A phenylalanine on a strand of the target, a CYTH domain-containing protein from Planctomycetia, marked this site. It lay among valine and leucine side chains, close to a polar, arginine-rich patch.

Target sequence: MLEPPMRNIEIKLELRDPELARAILLRLGAHRVGLAHQRDTHYRVVSGRLLRRDCAHKPTEWVRYDRADRAAPRHSDVRIMTDARARAELGLIGPQEWLTVDKSREVWFASVVTVCLDRVEGLGWFIELRSLVTSDNDDASAAAAVAAFRHELTPALGEPVSASYRDLVEHGRSCPGLGAVVEAPTR

Starting minibinder, 63 residues: NELLRIKELFAGKFSPEEIKAIKKEAKKIRKKTGNKKFSSETQFLFFLLAVLYLFGDYDSDNL

Structure prediction before any mutation:
């Protein structure tokens, strides 16, 4: 099925203080949607990106896209497939597995803004702010909403990040100190 | 028609029980925010997206 692209305005930043971010979100009237762990298995492909997503108690799905964007809000073009459809497209001999990205994602929602607080294994904490462009929420409105949340969250934020978690995991394999915060599980 | 597009992304991803729970939660959030700027369909749409993001990324920047 040929689908028109969905447009998101989105930004990603380092998250220096997750607890402060949560407190600010509560003050802004945001609602906590939930927390889930995700494992994305990335595959070597000639162009774009291909990954298999696994979450507990959810069907496996595959995600494909061909995009190289930066930290500024922008639309995206992503194709999501069931396991059956993806395997039909890939055939019996699929591409080689390359690396995994494991993260715990906490999602918050306010009005037209989605906020993800991500703890990425081996990298540390990140925050993503997203607003879908719709007939009721045009480009300017979506960008303004994201910018307003970023402004309010500033005390908890670090630097903008343009790289995907895949790219950060790959880079971290050659730069062992990057984003590493080792938490002792009990004290 | 963004709602139809988002519903297609949801197709087969959630059980009927989960869909019912998602709709119930969306209604509670609309009541709590009191946000009249957007239609009930728009509020449901954005909550549905938030639930989708709980289980993965659906934009190129995060892949």
């Amino acid at each position: 099925m040929l689908e028109p692209p969905m447009r998101n305005i989105e930004i990603k930043l380092e998250l220096r203080d997750p607890e402060l971010a949560r407190a600010i979100l509560l003050r802004l009237g945001a609602h906590r949607v939930g927390l889930a762990h995700q494992r994305d298995t990335h595959y070597r492909v000639v162009s774009g990106r291909l990954l298999r997503r696994d979450c507990a108690h959810k069907p496996t799905e595959w995600v494909r896209y061909d995009r190289a964007d930066r930290a500024a809000p922008r639309h995206s073009d992503v194709r999501i497939m069931t396991d059956a459809r993806a395997r039909a497209e890939l055939g019996l001999i699929g591409p080689q597995e390359w690396l995994t990205v494991d993260k715990s994602r906490e999602v918050w929602f306010a009005s037209v803004v989605t906020v993800c607080l991500d703890r990425v294994e081996g990298l540390g904490w990140f925050i993503e702010l997203r607003s879908l462009v719709t007939s009721d929420n045009d480009d300017a409105s979506a960008a303004a909403a994201v910018a307003a949340f970023r402004h309010e969250l500033t005390p908890a934020l670090g630097e903008p990040v343009s790289a995907s978690y895949r790219d950060l995991v790959e880079h971290g394999r050659s730069c062992p100190g990057l984003g590493a915060v080792v938490e002792a599980p009990t004290r | 028609n963004e709602l139809l597009r988002i519903k297609e992304l949801f197709a087969g991803k959630f059980s009927p029980e989960e869909i019912k729970a998602i709709k119930k939660e969306a209604k509670k959030i609309r009541k709590k925010t009191g946000n009249k700027k957007f239609s009930s369909e728009t509020q449901f749409l954005f909550f549905l997206l938030a639930v989708l993001y709980l289980f993965g990324d659906y934009d190129s920047d995060n892949l």

All structures and binding outcomes here came from computation, and none was measured. The binder's third helix lay across target Phe109, followed by an acidic tail. Each trial began from the current lead, initially the starting design.

## Trial 1: Four positions

The T33N+F46N+F55Y+D59S variant was predicted to associate less readily than the current lead. Binder Phe46 had packed against target Phe109, Val112, Leu132, Thr134 and Asn137, whereas the smaller Asn46 kept only Phe109 and Val112. Binder Tyr55 held on to target Lys58 but lost Ala36 and Cys55, and binder positions 33 and 59 gave up marginal contacts. Thinner packing was a plausible cause, though no single replacement could be blamed.

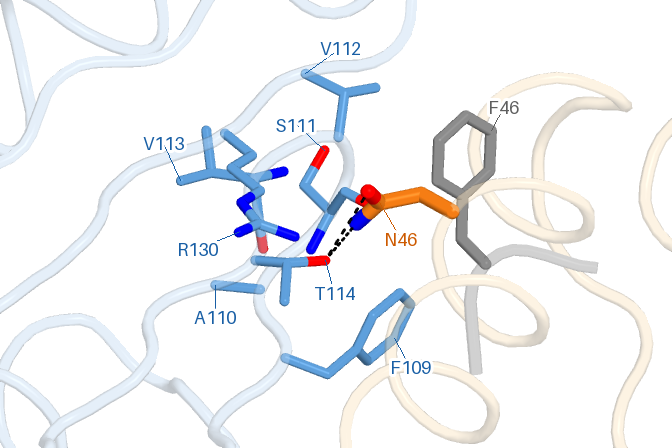
F46N near target Phe109 and Val112, with the old side chain gray, the new one orange and target residues blue. Only one of the repeated predictions is pictured each time, with dashes for its possible hydrogen bonds; a bond that most other predictions lack is treated as absent in the text.

## Trial 2: Position 50

For A50M, predicted affinity was sharply down, and the variant could not be placed reliably on the target. Binder Ala50, in the third helix, had rested directly on target Phe109. Methionine probably needed more room than this close approach allowed.

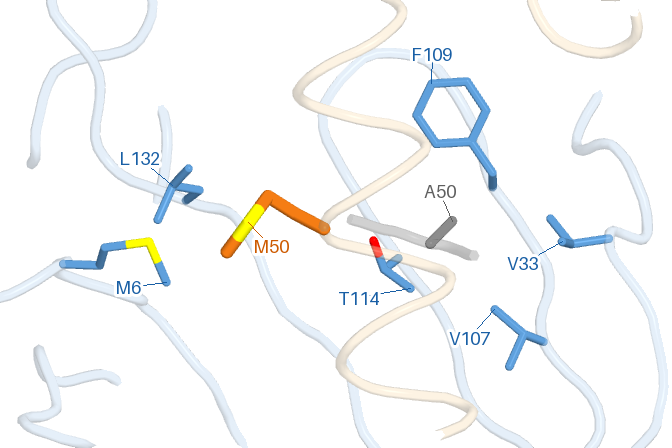
A50M laid onto the earlier design's pose, near target Val107, Phe109 and Leu132.

## Trial 3: Position 8

Following E8R, predicted binding was enhanced. In the binder's first helix, Glu8 had sat near the like-charged target Glu3. Arginine turned that likely repulsion into a salt bridge, and the variant became the current lead.

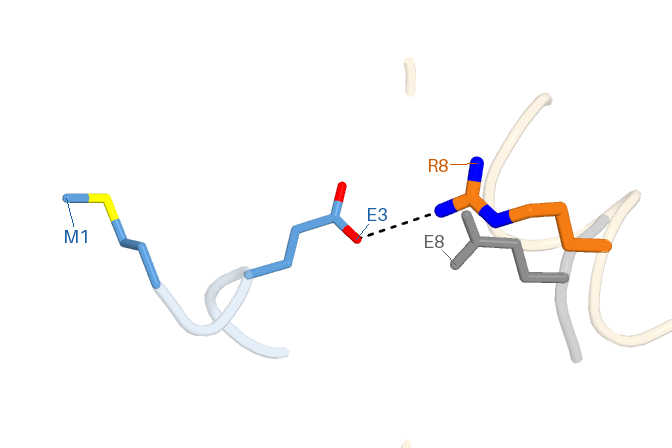
E8R beside target Met1 and Glu3.

## Trial 4: Helices 2 and 3

K27R+T42E+Q43V+F46Q was, in a word, better in the prediction. Binder Gln46 packed on target Phe109, Val112 and Leu132 as phenylalanine had, lost Thr134 and Asn137, and added a hydrogen bond to the Leu132 backbone. Glutamine seemed long enough to cover the nonpolar surface while offering an amide to the strand.

Binder Val43 settled on target Phe109, which Gln43 had only grazed. At binder position 42, the hydrogen bond moved from target Asp136 to Thr134, although the new glutamate lay near the charge of Asp136. Binder position 27 had no lasting contact before or after. The credit could not be divided, and all four replacements were carried forward.

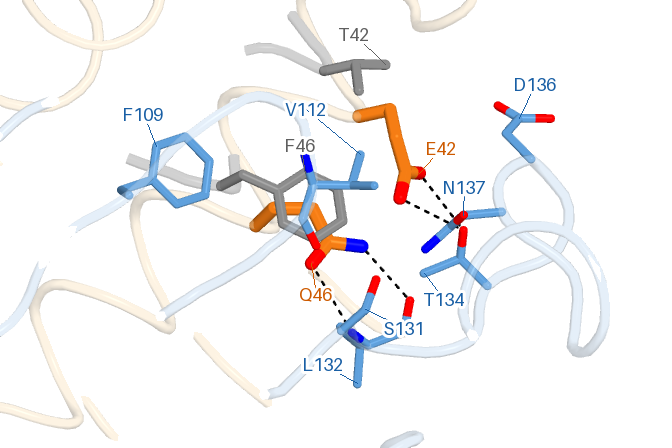
F46Q and T42E near target Phe109, Val112, Leu132, Thr134 and Asp136.

## Trial 5: Position 12

The G12I variant was expected to associate less readily than the current lead. Gly12, in the binder's first helix, had no stable target contact, and isoleucine merely brushed target Glu61 and Ile80. Elsewhere, binder Leu54 lost target Val33 and binder Asp57 lost its salt bridge to target Lys103, while other contacts formed. The added bulk may have nudged the fit, but no clear cause emerged.

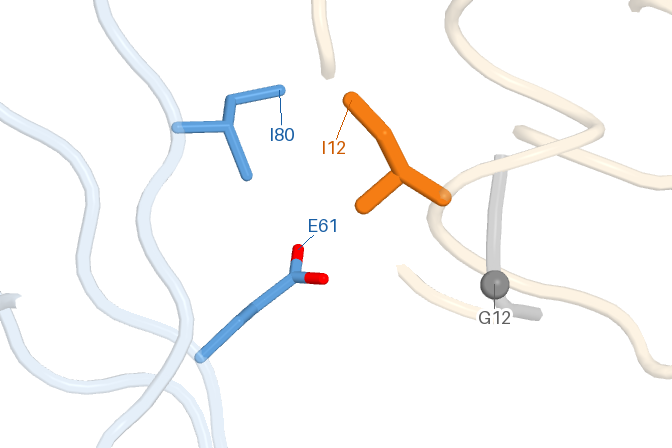
G12I near target Glu61 and Ile80.

## Trial 6: Position 60

With S60G, computed affinity stayed roughly flat. Ser60 in the binder's tail had packed against target Arg74, while glycine made only glancing contact with target Tyr65 and Val78. The serine side chain apparently contributed little, and the current lead was retained.

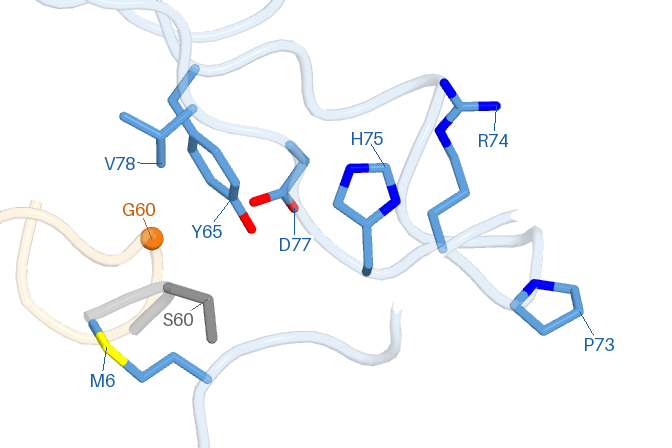
S60G near target Tyr65, Arg74 and Val78.

## Trial 7: Position 33

Following T33M, modelled binding was essentially unaltered. Thr33, in the binder's second helix, had no persistent partner, and methionine reached target Ser111. Touching a small polar loop residue probably buried too little surface to matter, and the replacement was not kept.

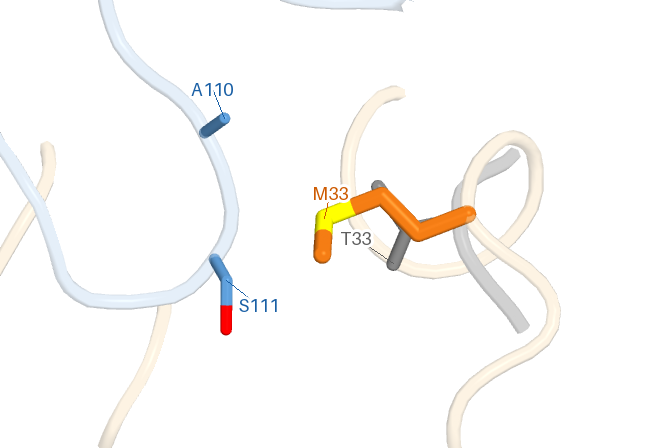
T33M beside target Ala110 and Ser111.

## Trial 8: Helix 3 and the tail

The prediction for Q46R+L54N+D59G+D61K was far worse, with no dependable bound arrangement. Binder Leu54 had covered target Val33, Gly34, Leu35, Ala36 and Val107, a nonpolar stretch that would suit asparagine poorly. Arginine at binder position 46 brought a charge to the residue facing target Phe109 and Leu132.

In the binder's tail, Asp59 had hydrogen-bonded to target Asn8, while Asp61 had no regular partner. Replacing both also made the tail less acidic near the target's arginines. Any of these changes could have contributed.

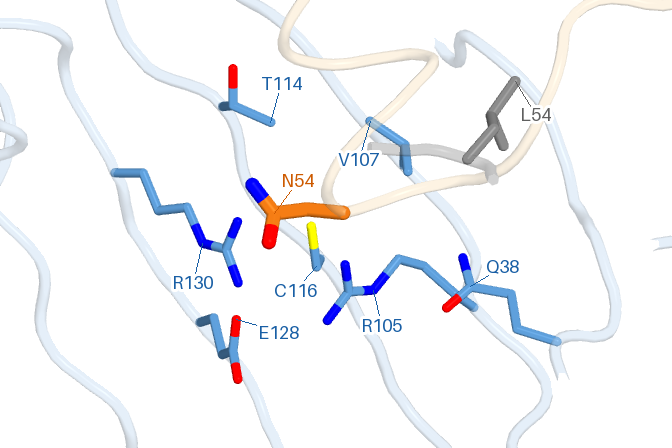
L54N laid onto the earlier design's pose, near target Gln38, Arg105 and Val107.

## Trial 9: Position 58

The Y58F variant was predicted to associate more readily than the current lead. Tyr58, in the binder's tail, had hydrogen-bonded to target Glu61. Phenylalanine, lacking the hydroxyl, packed on target Met6 instead. Binder Leu3 and Phe10 also gained packing on target Thr134 and Leu132, respectively, although the salt bridge from binder Arg8 to target Glu3 disappeared. The new packing apparently outweighed the lost polar bonds, and this variant became the current lead.

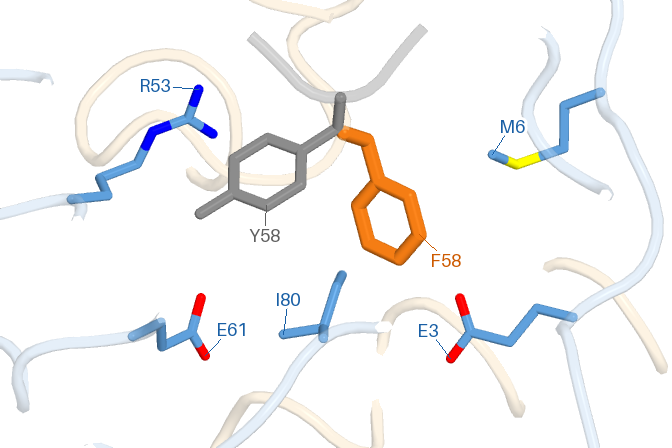
Y58F with target Met6, Glu61 and Ile80.

## Trial 10: Across the three helices

For E2F+E25T+Y53E+F55L, predicted affinity was down. Tyr53, in the binder's third helix, had packed on target Thr114 and Arg130 and hydrogen-bonded to Asn8, while its backbone bonded to Gln38 and Arg105. Glutamate exchanged these contacts for salt bridges with target Arg105 and Arg130 and packing on Arg105 and Cys116.

Binder Leu55 replaced the old ring's packing on target Cys55 and Lys58 with a backbone hydrogen bond to Lys58. Binder Phe2 packed on target Thr134, and Thr25 kept the contact with target His31. The new salt bridges did not rescue the combination, though the effect of Y53E was not isolated.

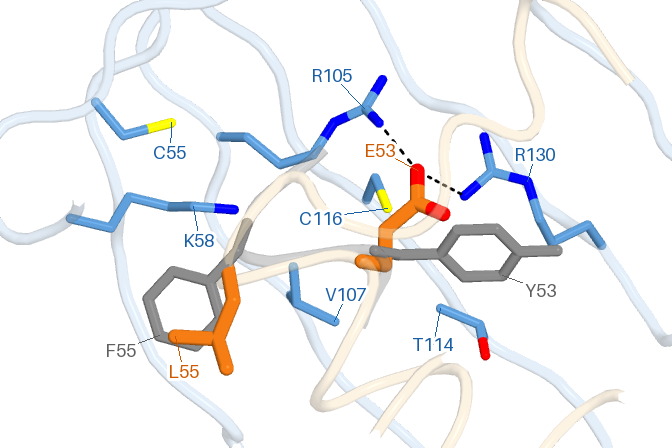
Y53E and F55L near target Cys55, Lys58, Arg105 and Arg130.

## Trial 11: Position 53

Following Y53N, predicted binding was reduced. Binder Asn53 kept the backbone bond to target Gln38, hydrogen-bonded to Arg130 and touched Cys116. It lost the bonds to target Asn8 and Arg105 and the packing on Thr114 and Arg130. A short amide seemingly could not replace the tyrosine's reach and broad face.

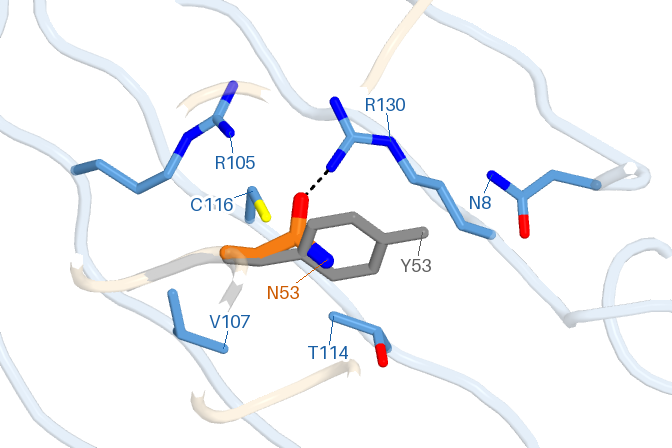
Y53N among target Asn8, Thr114, Cys116 and Arg130.

## Trial 12: Position 29

I29W came out far worse in the prediction. Ile29, in the binder's second helix, had packed on target His31 and Phe109. Tryptophan kept both, added target Ala110 and Ser111, and hydrogen-bonded to the Gly29 backbone. These contacts did not explain the decline, though the large ring may have strained the fit or the binder's fold.

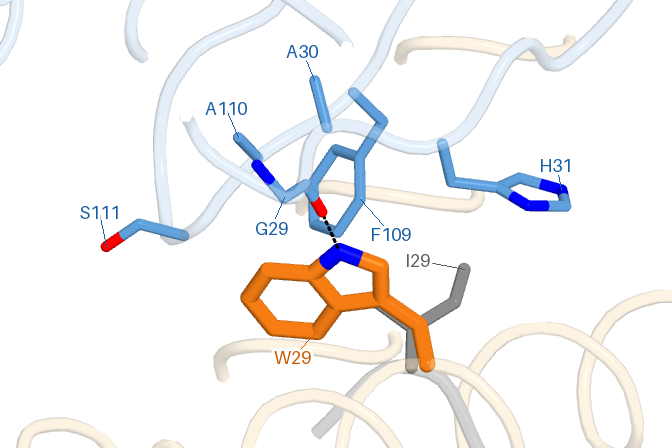
I29W near target Gly29, His31, Phe109 and Ser111.

## Trial 13: Helices 2 and 3 and the tail

The E25K+Y53M+L54N+L63M variant was expected to associate far less readily than the current lead, and the binder shifted on the target. Binder Met53 left the tyrosine's site for target Val78 and Ile80. Binder Asn54 kept target Val107 but lost Gly34, Leu35 and Ala36, hydrogen-bonding to Arg105 and Arg130 instead.

The binder's terminal residue moved from target Arg49, Val63, Pro73 and Val78 to His31, which binder position 25 also still touched. Binder Ala50 came off target Phe109. Losing the neighbouring tyrosine and leucine together may have unseated the third helix.

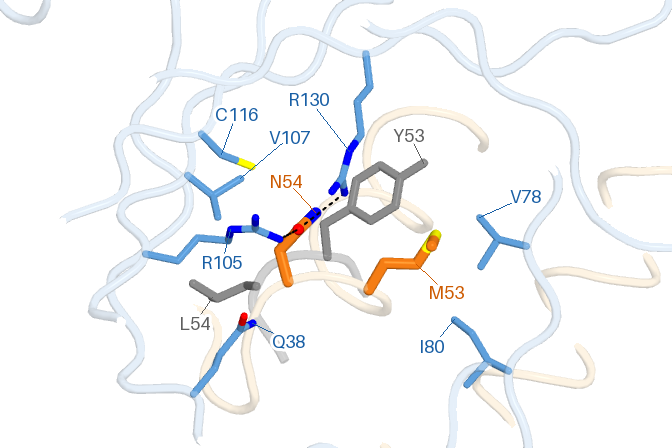
L54N and Y53M with target Val78, Ile80, Arg105, Val107 and Arg130.

## Trial 14: Position 53

With Y53R, computed affinity was down. Binder Arg53 still packed on target Arg130 and gained a salt bridge to Glu128, but it lost the tyrosine's contacts with Asn8, Gln38 and Thr114. It also put positive charge beside target Arg105 and Arg130, which probably offset the new pairing.

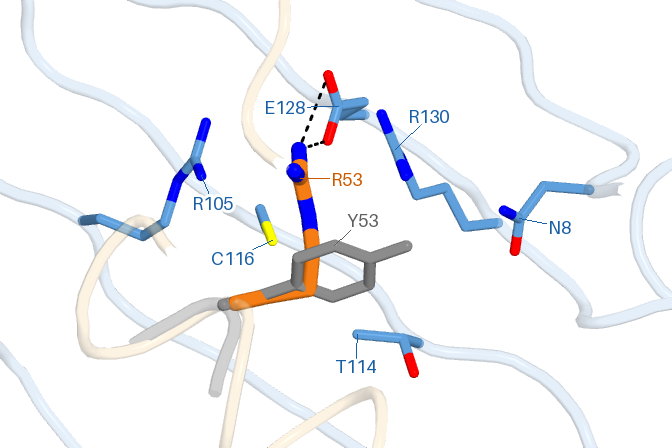
Y53R among target Arg105, Glu128 and Arg130.

## Trial 15: Position 53

Following Y53S, modelled binding was reduced. Binder Ser53 preserved the backbone bonds to target Gln38 and Arg105 and hydrogen-bonded to Arg130, but lost the Asn8 bond and the ring's packing. With the other replacements here, this suggested that the site favored an aromatic ring bearing a distant hydroxyl over polarity or charge alone.

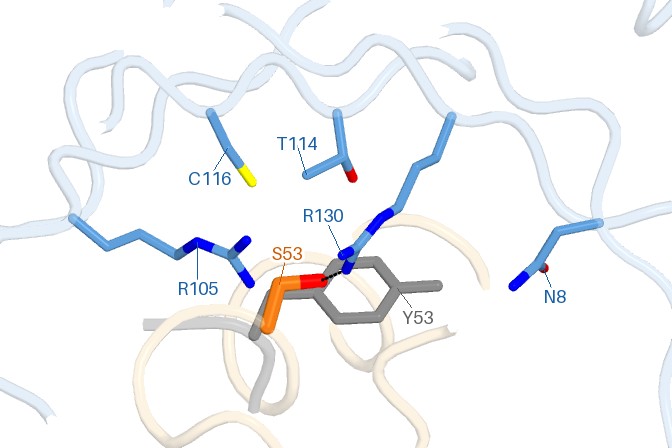
Y53S near target Asn8, Arg105, Thr114 and Arg130.

## What the predictions favored

The best design came from trial 9 and carried E8R+K27R+T42E+Q43V+F46Q+Y58F. It was predicted to bind far better than the start, with a confidently modelled interface.

Final sequence: NELLRIKRLFAGKFSPEEIKAIKKEARKIRKKTGNKKFSSEEVFLQFLLAVLYLFGDFDSDNL

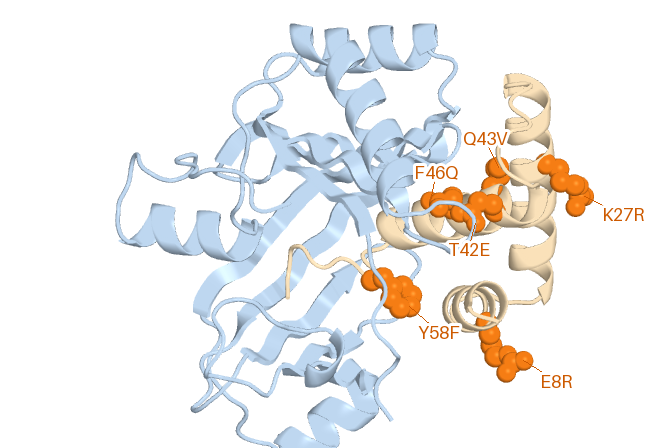
The whole final complex, with the target pale blue, the binder pale orange and side chains that differ from the start as orange spheres.

The predictions favored a close fit around target Phe109, with small Ala50 and moderate Ile29 on the binder, supported by Val43 and Phe47. Binder Gln46 combined packing with a bond to the target Leu132 backbone, although it was only tested in company. Binder Tyr53 best suited the polar site at target Asn8, Thr114 and Arg130, and Leu54 covered the nonpolar strand beside it. Phenylalanine was preferred to tyrosine at binder position 58, against target Met6. Arginine was preferred to glutamate at position 8, though its salt bridge did not persist.

The predictions argued against extra bulk at binder positions 12, 29 and 50, and against short or charged side chains at 53. Asparagine at 54 also looked unfavorable, but appeared only in combinations. Added contacts alone were a poor guide to predicted binding.